User: The target is a bacterial VapC family toxin from a type II toxin-antitoxin system.

Target sequence: MKYLVDTNVCIFLMKNTYPAMTRRFLSMDPSDFYISSVTLYELEYGAEKSKWGERNRNNLMLFLSPFSIIPFDSNDAYYAGKIRNYLEEKGTLIGPYDIQIAAQGLARNMVVLTHNVDEFKRVPDLKTEDWVA

Starting antibody Fv, with heavy (HC) and light (LC) chains each numbered sequentially: VH: EVQLQESGPSLVKPSQTLSLTCSVTGDSLSIFEISWIRKFPGNKLEYMGYITLFGDTDYHPSLKSRISITRDTSKNQYYLQLNSVTTEDTATYYCASQALKVWGAGTTVTVSS VL: DIVLTQSPATLSVTPGDSVSLSCRASQSVGDDLHWYQQKSHESPRLLIKYASTRLSGIPSRFSGSGSGTDFTLSINSVETEDFGMYFCQQSLSDPLTFGGGTKLEIK

Co-folded model of the target and the binder:
């Protein structure tokens, strides 16, 4: 099974906020996990805004090392356009970065690993899992 | 293909500090945490605590006042210190990683006067 | 602390027998329950993670079942290399805890 890890779950893993979730992640093959280049952007912005020193920047690099980072490509954009229009027509629009992550989840048949289930559930046919117990 | 190996003294006197080293070889980039576990005479296993790749630690409440888990990432080594040992700390000590999937061979420590 | 109670403490069997080892938790651990084998002078070996997921390289004669508080490790047609200690371990709540073990022995 292929998991697309959203930005907040990346932060939870790095901080070990939910140890049972971290242990489940560590019990699995690293090759099953992917992160979006959109998530990478959000993590880099967070690091810059918080004025991270060299140690925290190195920790980010180490955390990212086992993941396959997937770029947001033209096929993902096709799905994102469909998702955005659908959600606008339903009056249930979600954040623009969440739309892009959801688009990648659909386009690539991945399960989005998130604690923000209420937002991602609005996207039809998107598989989501929440490992926060 | 990560290998873990514990090292340290096999005999420690009561009231002293037990110090053990876990050395990591092979694909060390797959290590997000190192845990310490001990097995007492009589086959009882006790989880002692862990340190993450990022330096965060958590310890078993019964050991919190006398345990320290640290690391030196430049040497791929992780350390256990247990202060003020008694004969009840006699055990085989293991380090483990990958959510207790990968274990070292263990090192037996006897606390005796 | 979540207490894991394993039964029986010792299980004597002949190779070829099928056996079930029990682990009961003092409170629900969901599926965060794992099974280890430890033979003499060896480190523990993870067999089953998350109640029922067999690790790669573990023979298909090993299977796990249960959820919540009651868990079972089954060994279909015990082989001579299967004798040793078996431990359950929960990972839902800190501190992580192990069961007292079941010794699987010949006869």

All structures and binding changes here are computed, not measured.

Which way is affinity predicted to shift with HC L53M plus LC Y50F?

Advisor: Downward, so the starting design remains the current lead. HC 53, in CDR-H2, touches target L62 either way. In CDR-L2, phenylalanine packs against target R24 and S27 but lacks the hydroxyl that bonded to R24's backbone. That loss is a plausible cause, though the mutations are not tested separately.

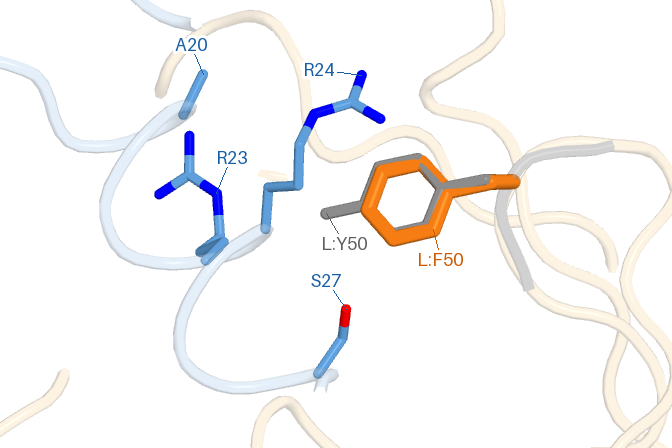
LC Y50F near target R24 and S27, with the old side chain gray, the new one orange and target residues blue. Only one of the repeated predictions is pictured each time, with dashes for its possible hydrogen bonds; only those that persist from model to model count as bonds in the text.

User: Would you expect HC F32R to destabilise the complex?

Advisor: No, the complex is likely stabilised, and this design becomes the current lead. In CDR-H1, phenylalanine lay against target F25, L26, F63 and P66. Arginine keeps the packing on L26 and P66 and adds hydrogen bonds to the backbone of L62 and F63. Its long stem and polar tip seem to suit a greasy patch edged by carbonyls.

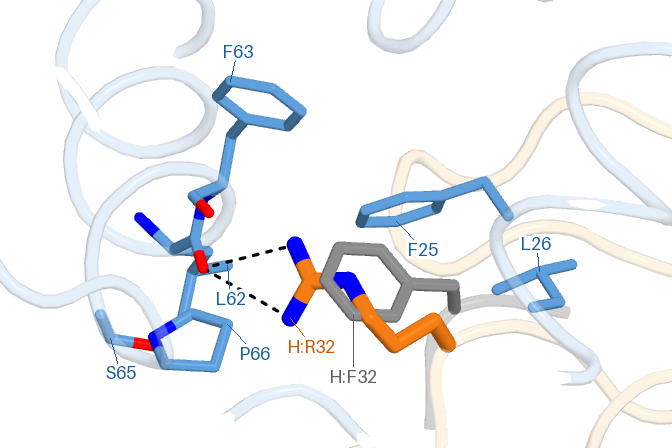
HC F32R among target L26, L62, F63 and P66.

User: True or false: HC K101Q with LC S93Y strengthens predicted binding.

Advisor: True, predicted binding improves, and both join the current lead. In CDR-H3, lysine had no stable contact, whereas glutamine hydrogen-bonds to the backbone of target S27. In CDR-L3, serine grazed target R23 and tyrosine finds no lasting partner. The new bond may explain the gain, but neither mutation is isolated.

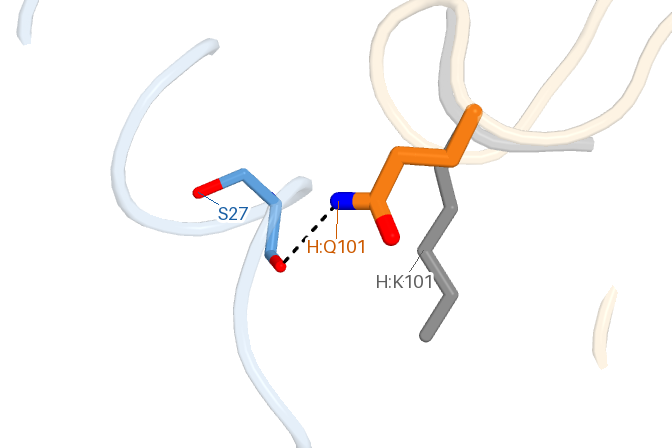
HC K101Q beside target S27.

User: Does HC Y50Q with LC D94Y reduce predicted affinity?

Advisor: Yes, it reduces it sharply, so neither is kept. HC 50, in CDR-H2, loses its hydrogen bond to target N16, and LC 94, in CDR-L3, loses its salt bridge to target R23. HC D58 picks up a bond to N16, apparently too little to compensate.

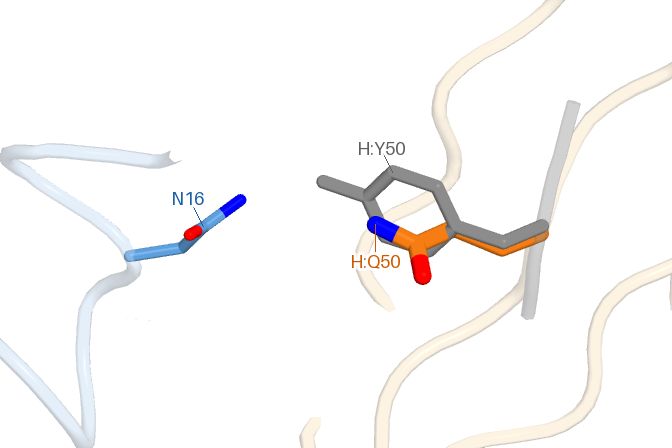
HC Y50Q beside target N16.

User: Do HC E33Q and HC Q98N together loosen the modelled hold on the target?

Advisor: No, the predicted hold becomes firmer, making this the current lead. HC 33, in CDR-H1, still packs against target L26, and HC 98, in CDR-H3, still only brushes it. HC Q101 shifts its backbone bond from target S27 to L26. Removing a charge beside a leucine may help, but these contacts do not clearly explain the gain.

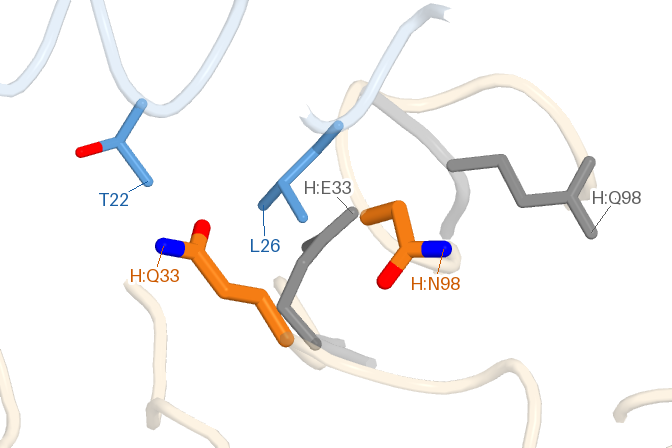
HC E33Q and Q98N near target T22 and L26.

User: Predict the direction in which LC D94Q shifts affinity.

Advisor: Downward; affinity likely drops, so aspartate stays. Its salt bridge to target R23 gives way to glancing contact with P19 and R23. A neutral amide seems a poor substitute for the negative charge.

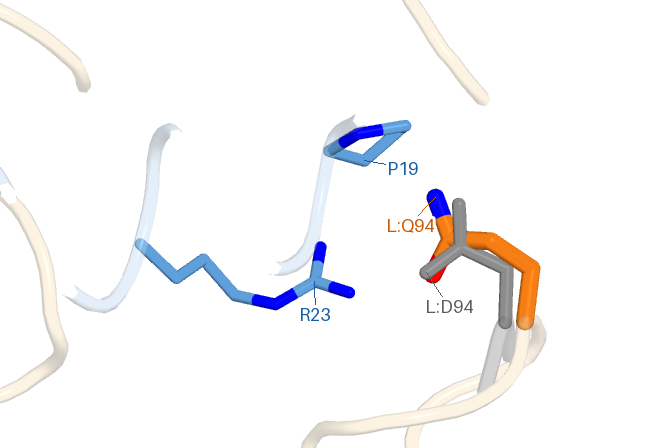
LC D94Q near target P19 and R23.

User: Would you expect LC D31T to destabilise the complex?

Advisor: No, stability likely stays about the same, and the current lead stands. This CDR-L1 position loses its salt bridge to target R24, but LC D32 also pairs with that arginine and may suffice.

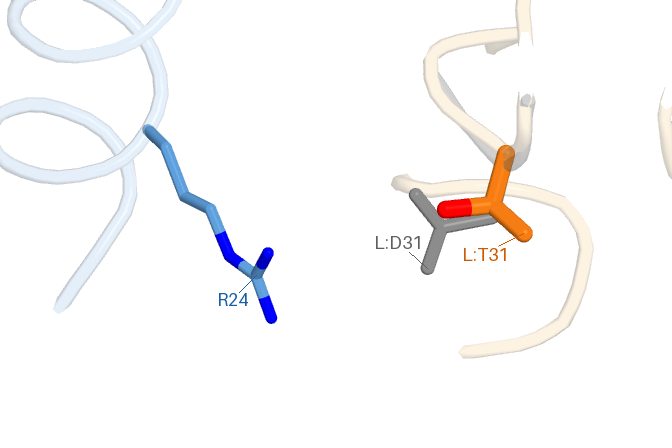
LC D31T beside target R24.

User: True or false: HC L53G strengthens predicted binding.

Advisor: False; predicted binding is essentially unchanged, and leucine stays. Glycine gives up the packing on target L62, while HC Q101 moves from target L26 back to S27. The L62 contact appears dispensable.

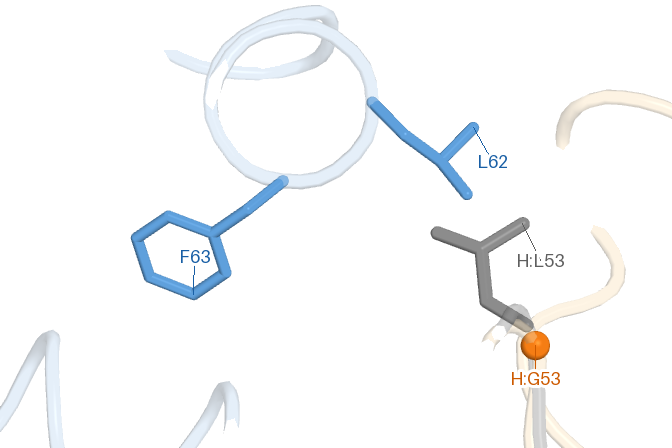
HC L53G near target L62 and F63.

User: Does HC L53V with LC D32G reduce predicted affinity?

Advisor: No, it leaves it about as is, and neither is adopted. Valine still touches target L62, while glycine in CDR-L1 drops a salt bridge to target R24. LC D31 remains, again suggesting that one aspartate is enough.

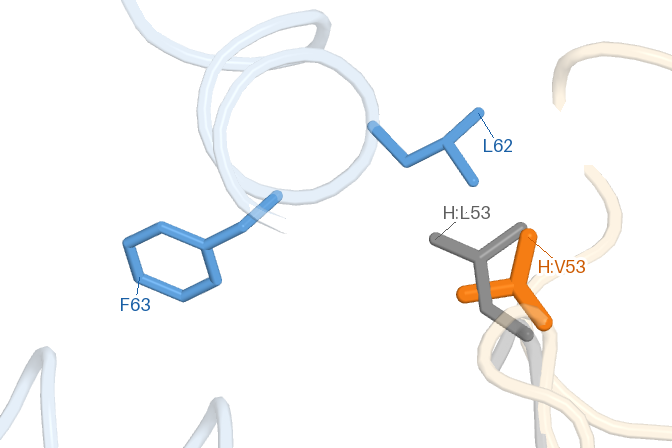
HC L53V near target L62 and F63.

User: Do HC L53Y and LC D94L loosen the modelled hold?

Advisor: Yes, the predicted hold is reduced, so both are dropped. Tyrosine still meets target L62, but leucine trades the salt bridge to target R23 for packing on P19. HC N98 gains packing on target L26, while HC R32 loses target P66 and HC F54 loses target R55 and F63. The missing charge fits the other LC 94 results, though tyrosine's bulk may contribute.

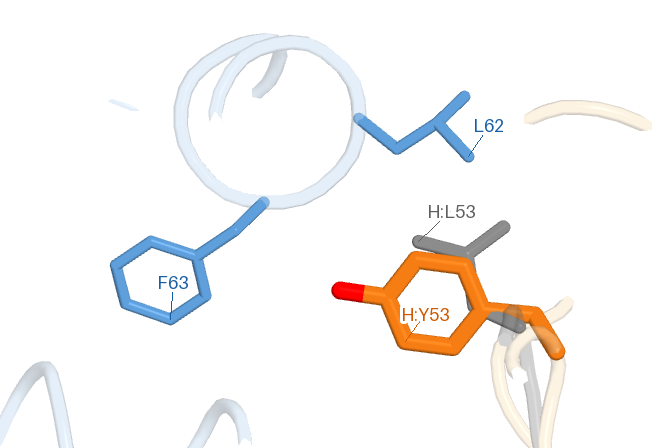
HC L53Y near target L62 and F63.

User: Predict how LC L92R with LC L96G shifts affinity.

Advisor: In neither direction; affinity is likely about unchanged, so the current lead stands. Both sit in CDR-L3. LC 92 goes from skimming target A20 and R23 to packing on the terminal A133, while LC 96 stops packing on R23. The effects may be small or may cancel.

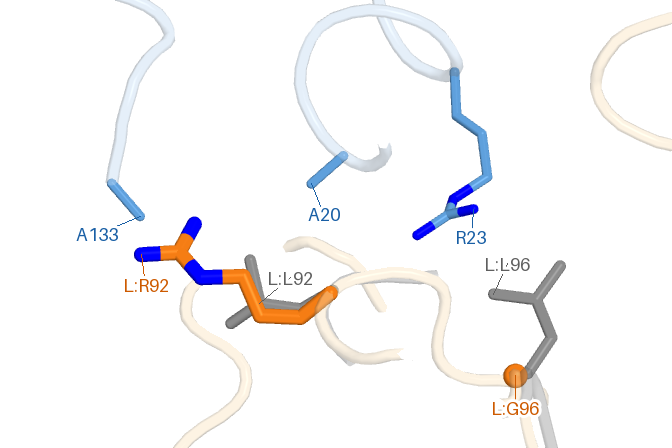
LC L92R and L96G near target A20, R23 and A133.

User: Would you expect LC S91E to destabilise the complex?

Advisor: Yes, the complex is likely destabilised, and serine stays. This CDR-L3 position keeps its backbone hydrogen bond to target R23, and glutamate adds packing there but no salt bridge. HC Q101 gains a bond to target S27, while LC D32 loses target R24 and HC F54 loses target R55. The larger, charged side chain may unsettle the fit.

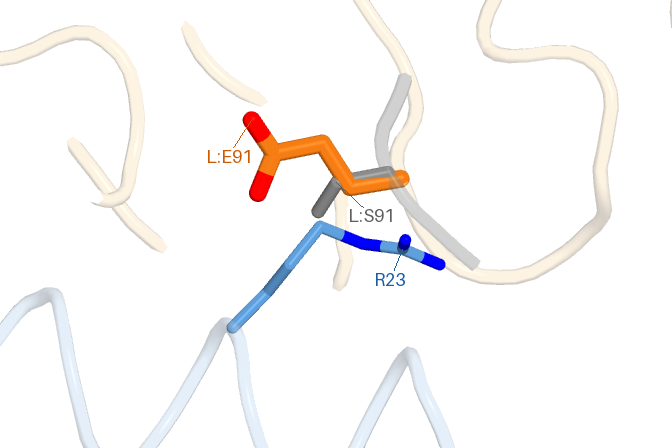
LC S91E beside target R23.

User: True or false: LC L96K strengthens predicted binding.

Advisor: False; predicted binding gets far weaker, and leucine stays. The variant has no reliable modelled pose, so its contacts are unknown. Leucine packed against target R23, and since glycine was tolerated in a paired mutation, charge repulsion is a likelier cause than lost packing.

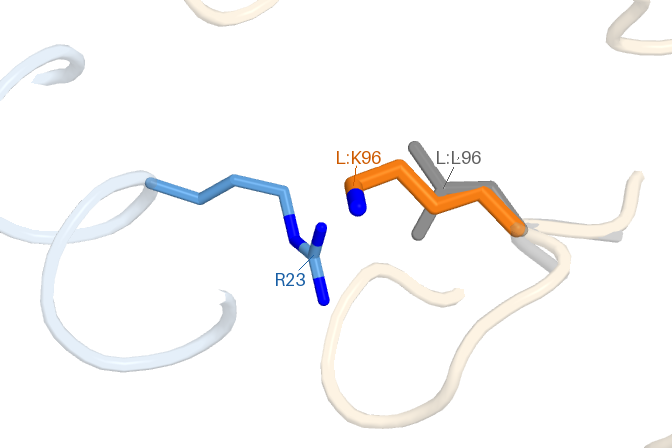
LC L96K laid onto the current lead's pose, beside target R23.

User: Does LC Y50E reduce predicted affinity?

Advisor: Yes, it reduces it, so tyrosine stays. Glutamate forms a salt bridge with target R24 but gives up the ring's packing and the bond to R24's backbone. LC D31 and D32 both lose their bridges, and HC F54 loses its bond to target R55. The new acid seems to compete with the existing ones.

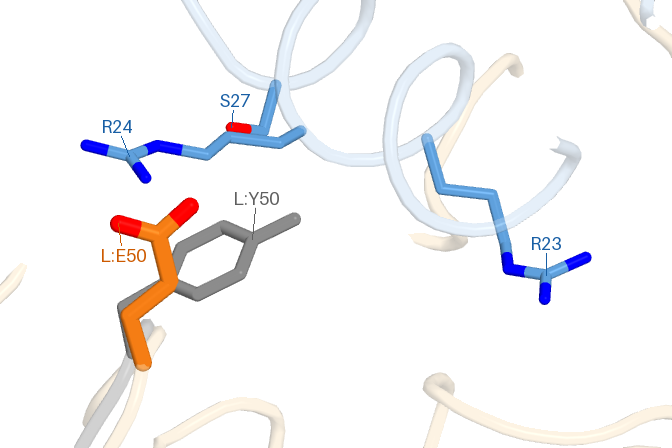
LC Y50E near target R23, R24 and S27.

User: Does LC Y93F loosen the modelled hold?

Advisor: No, the predicted hold is about the same, and tyrosine is retained. It only grazes target R23 in the current lead, and phenylalanine makes no stable contact. HC F54's bond to target R55 disappears here too, so losing that bond probably does not explain the earlier drops by itself.

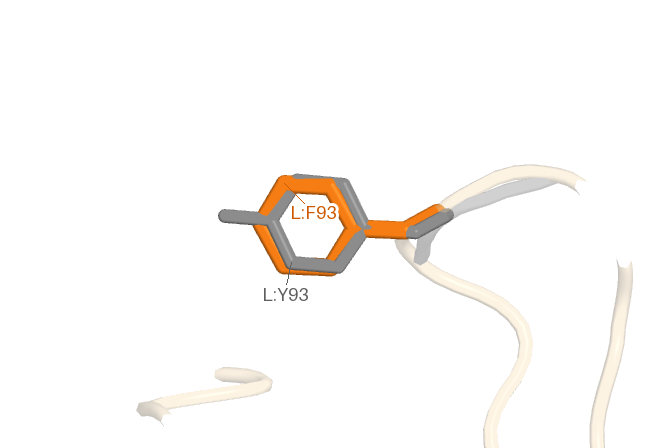
LC Y93F, with no target residue close enough to draw.

User: Predict how HC Y50K with HC L53V shifts affinity.

Advisor: Downward; affinity likely drops, and neither is kept. Lysine loses the hydrogen bond to target N16 and brings positive charge near target R23. Valine still packs on target L62, joined by HC F54. Because valine was tolerated in another pairing, lysine is the likelier cause.

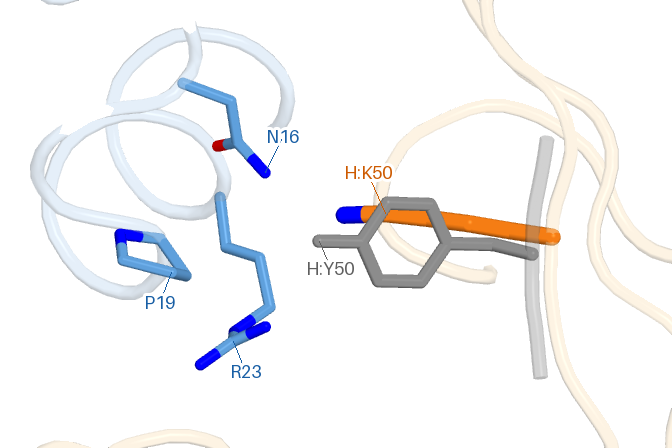
HC Y50K near target N16, P19 and R23.

User: Which design is best overall, and what does this target want from a binder?

Advisor: The best carries HC F32R, E33Q, Q98N and K101Q with LC S93Y. It is predicted to bind far better than the start, with a confidently modelled interface.

Final sequence: VH: EVQLQESGPSLVKPSQTLSLTCSVTGDSLSIRQISWIRKFPGNKLEYMGYITLFGDTDYHPSLKSRISITRDTSKNQYYLQLNSVTTEDTATYYCASNALQVWGAGTTVTVSS VL: DIVLTQSPATLSVTPGDSVSLSCRASQSVGDDLHWYQQKSHESPRLLIKYASTRLSGIPSRFSGSGSGTDFTLSINSVETEDFGMYFCQQSLYDPLTFGGGTKLEIK

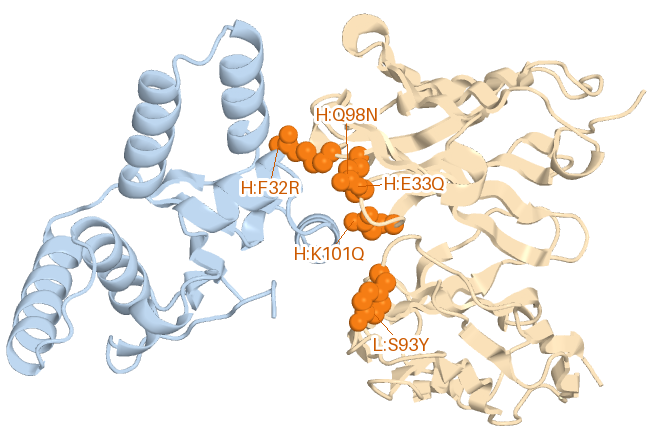
The final complex, with the target pale blue, the binder pale orange and side chains that differ from the start as orange spheres.

The predictions favor arginine at HC 32, packing on target L26 and P66 and, in the final model, bonding to S65 and the backbone of L62. Neutral amides at HC 33, 98 and 101 suit the area around target L26 and S27, though each arrived in a pair.

For target R23, they favor aspartate at LC 94, a small serine at LC 91 and an uncharged LC 96. For target R24, they favor tyrosine at LC 50 and at least one aspartate at LC 31 or 32. Tyrosine at HC 50 supplies the bond to target N16. HC F54, against target M14, N59 and F63, and HC A99 and LC K49, at target S27, also contribute contacts but are never varied. HC 53 tolerates smaller residues, and LC 93 accepts either tyrosine or phenylalanine.

The predictions argue against lysine near target R23, removing the charge at LC 94, replacing the tyrosine at HC 50 or LC 50, and adding glutamate at LC 50 or 91 simply because an arginine is nearby.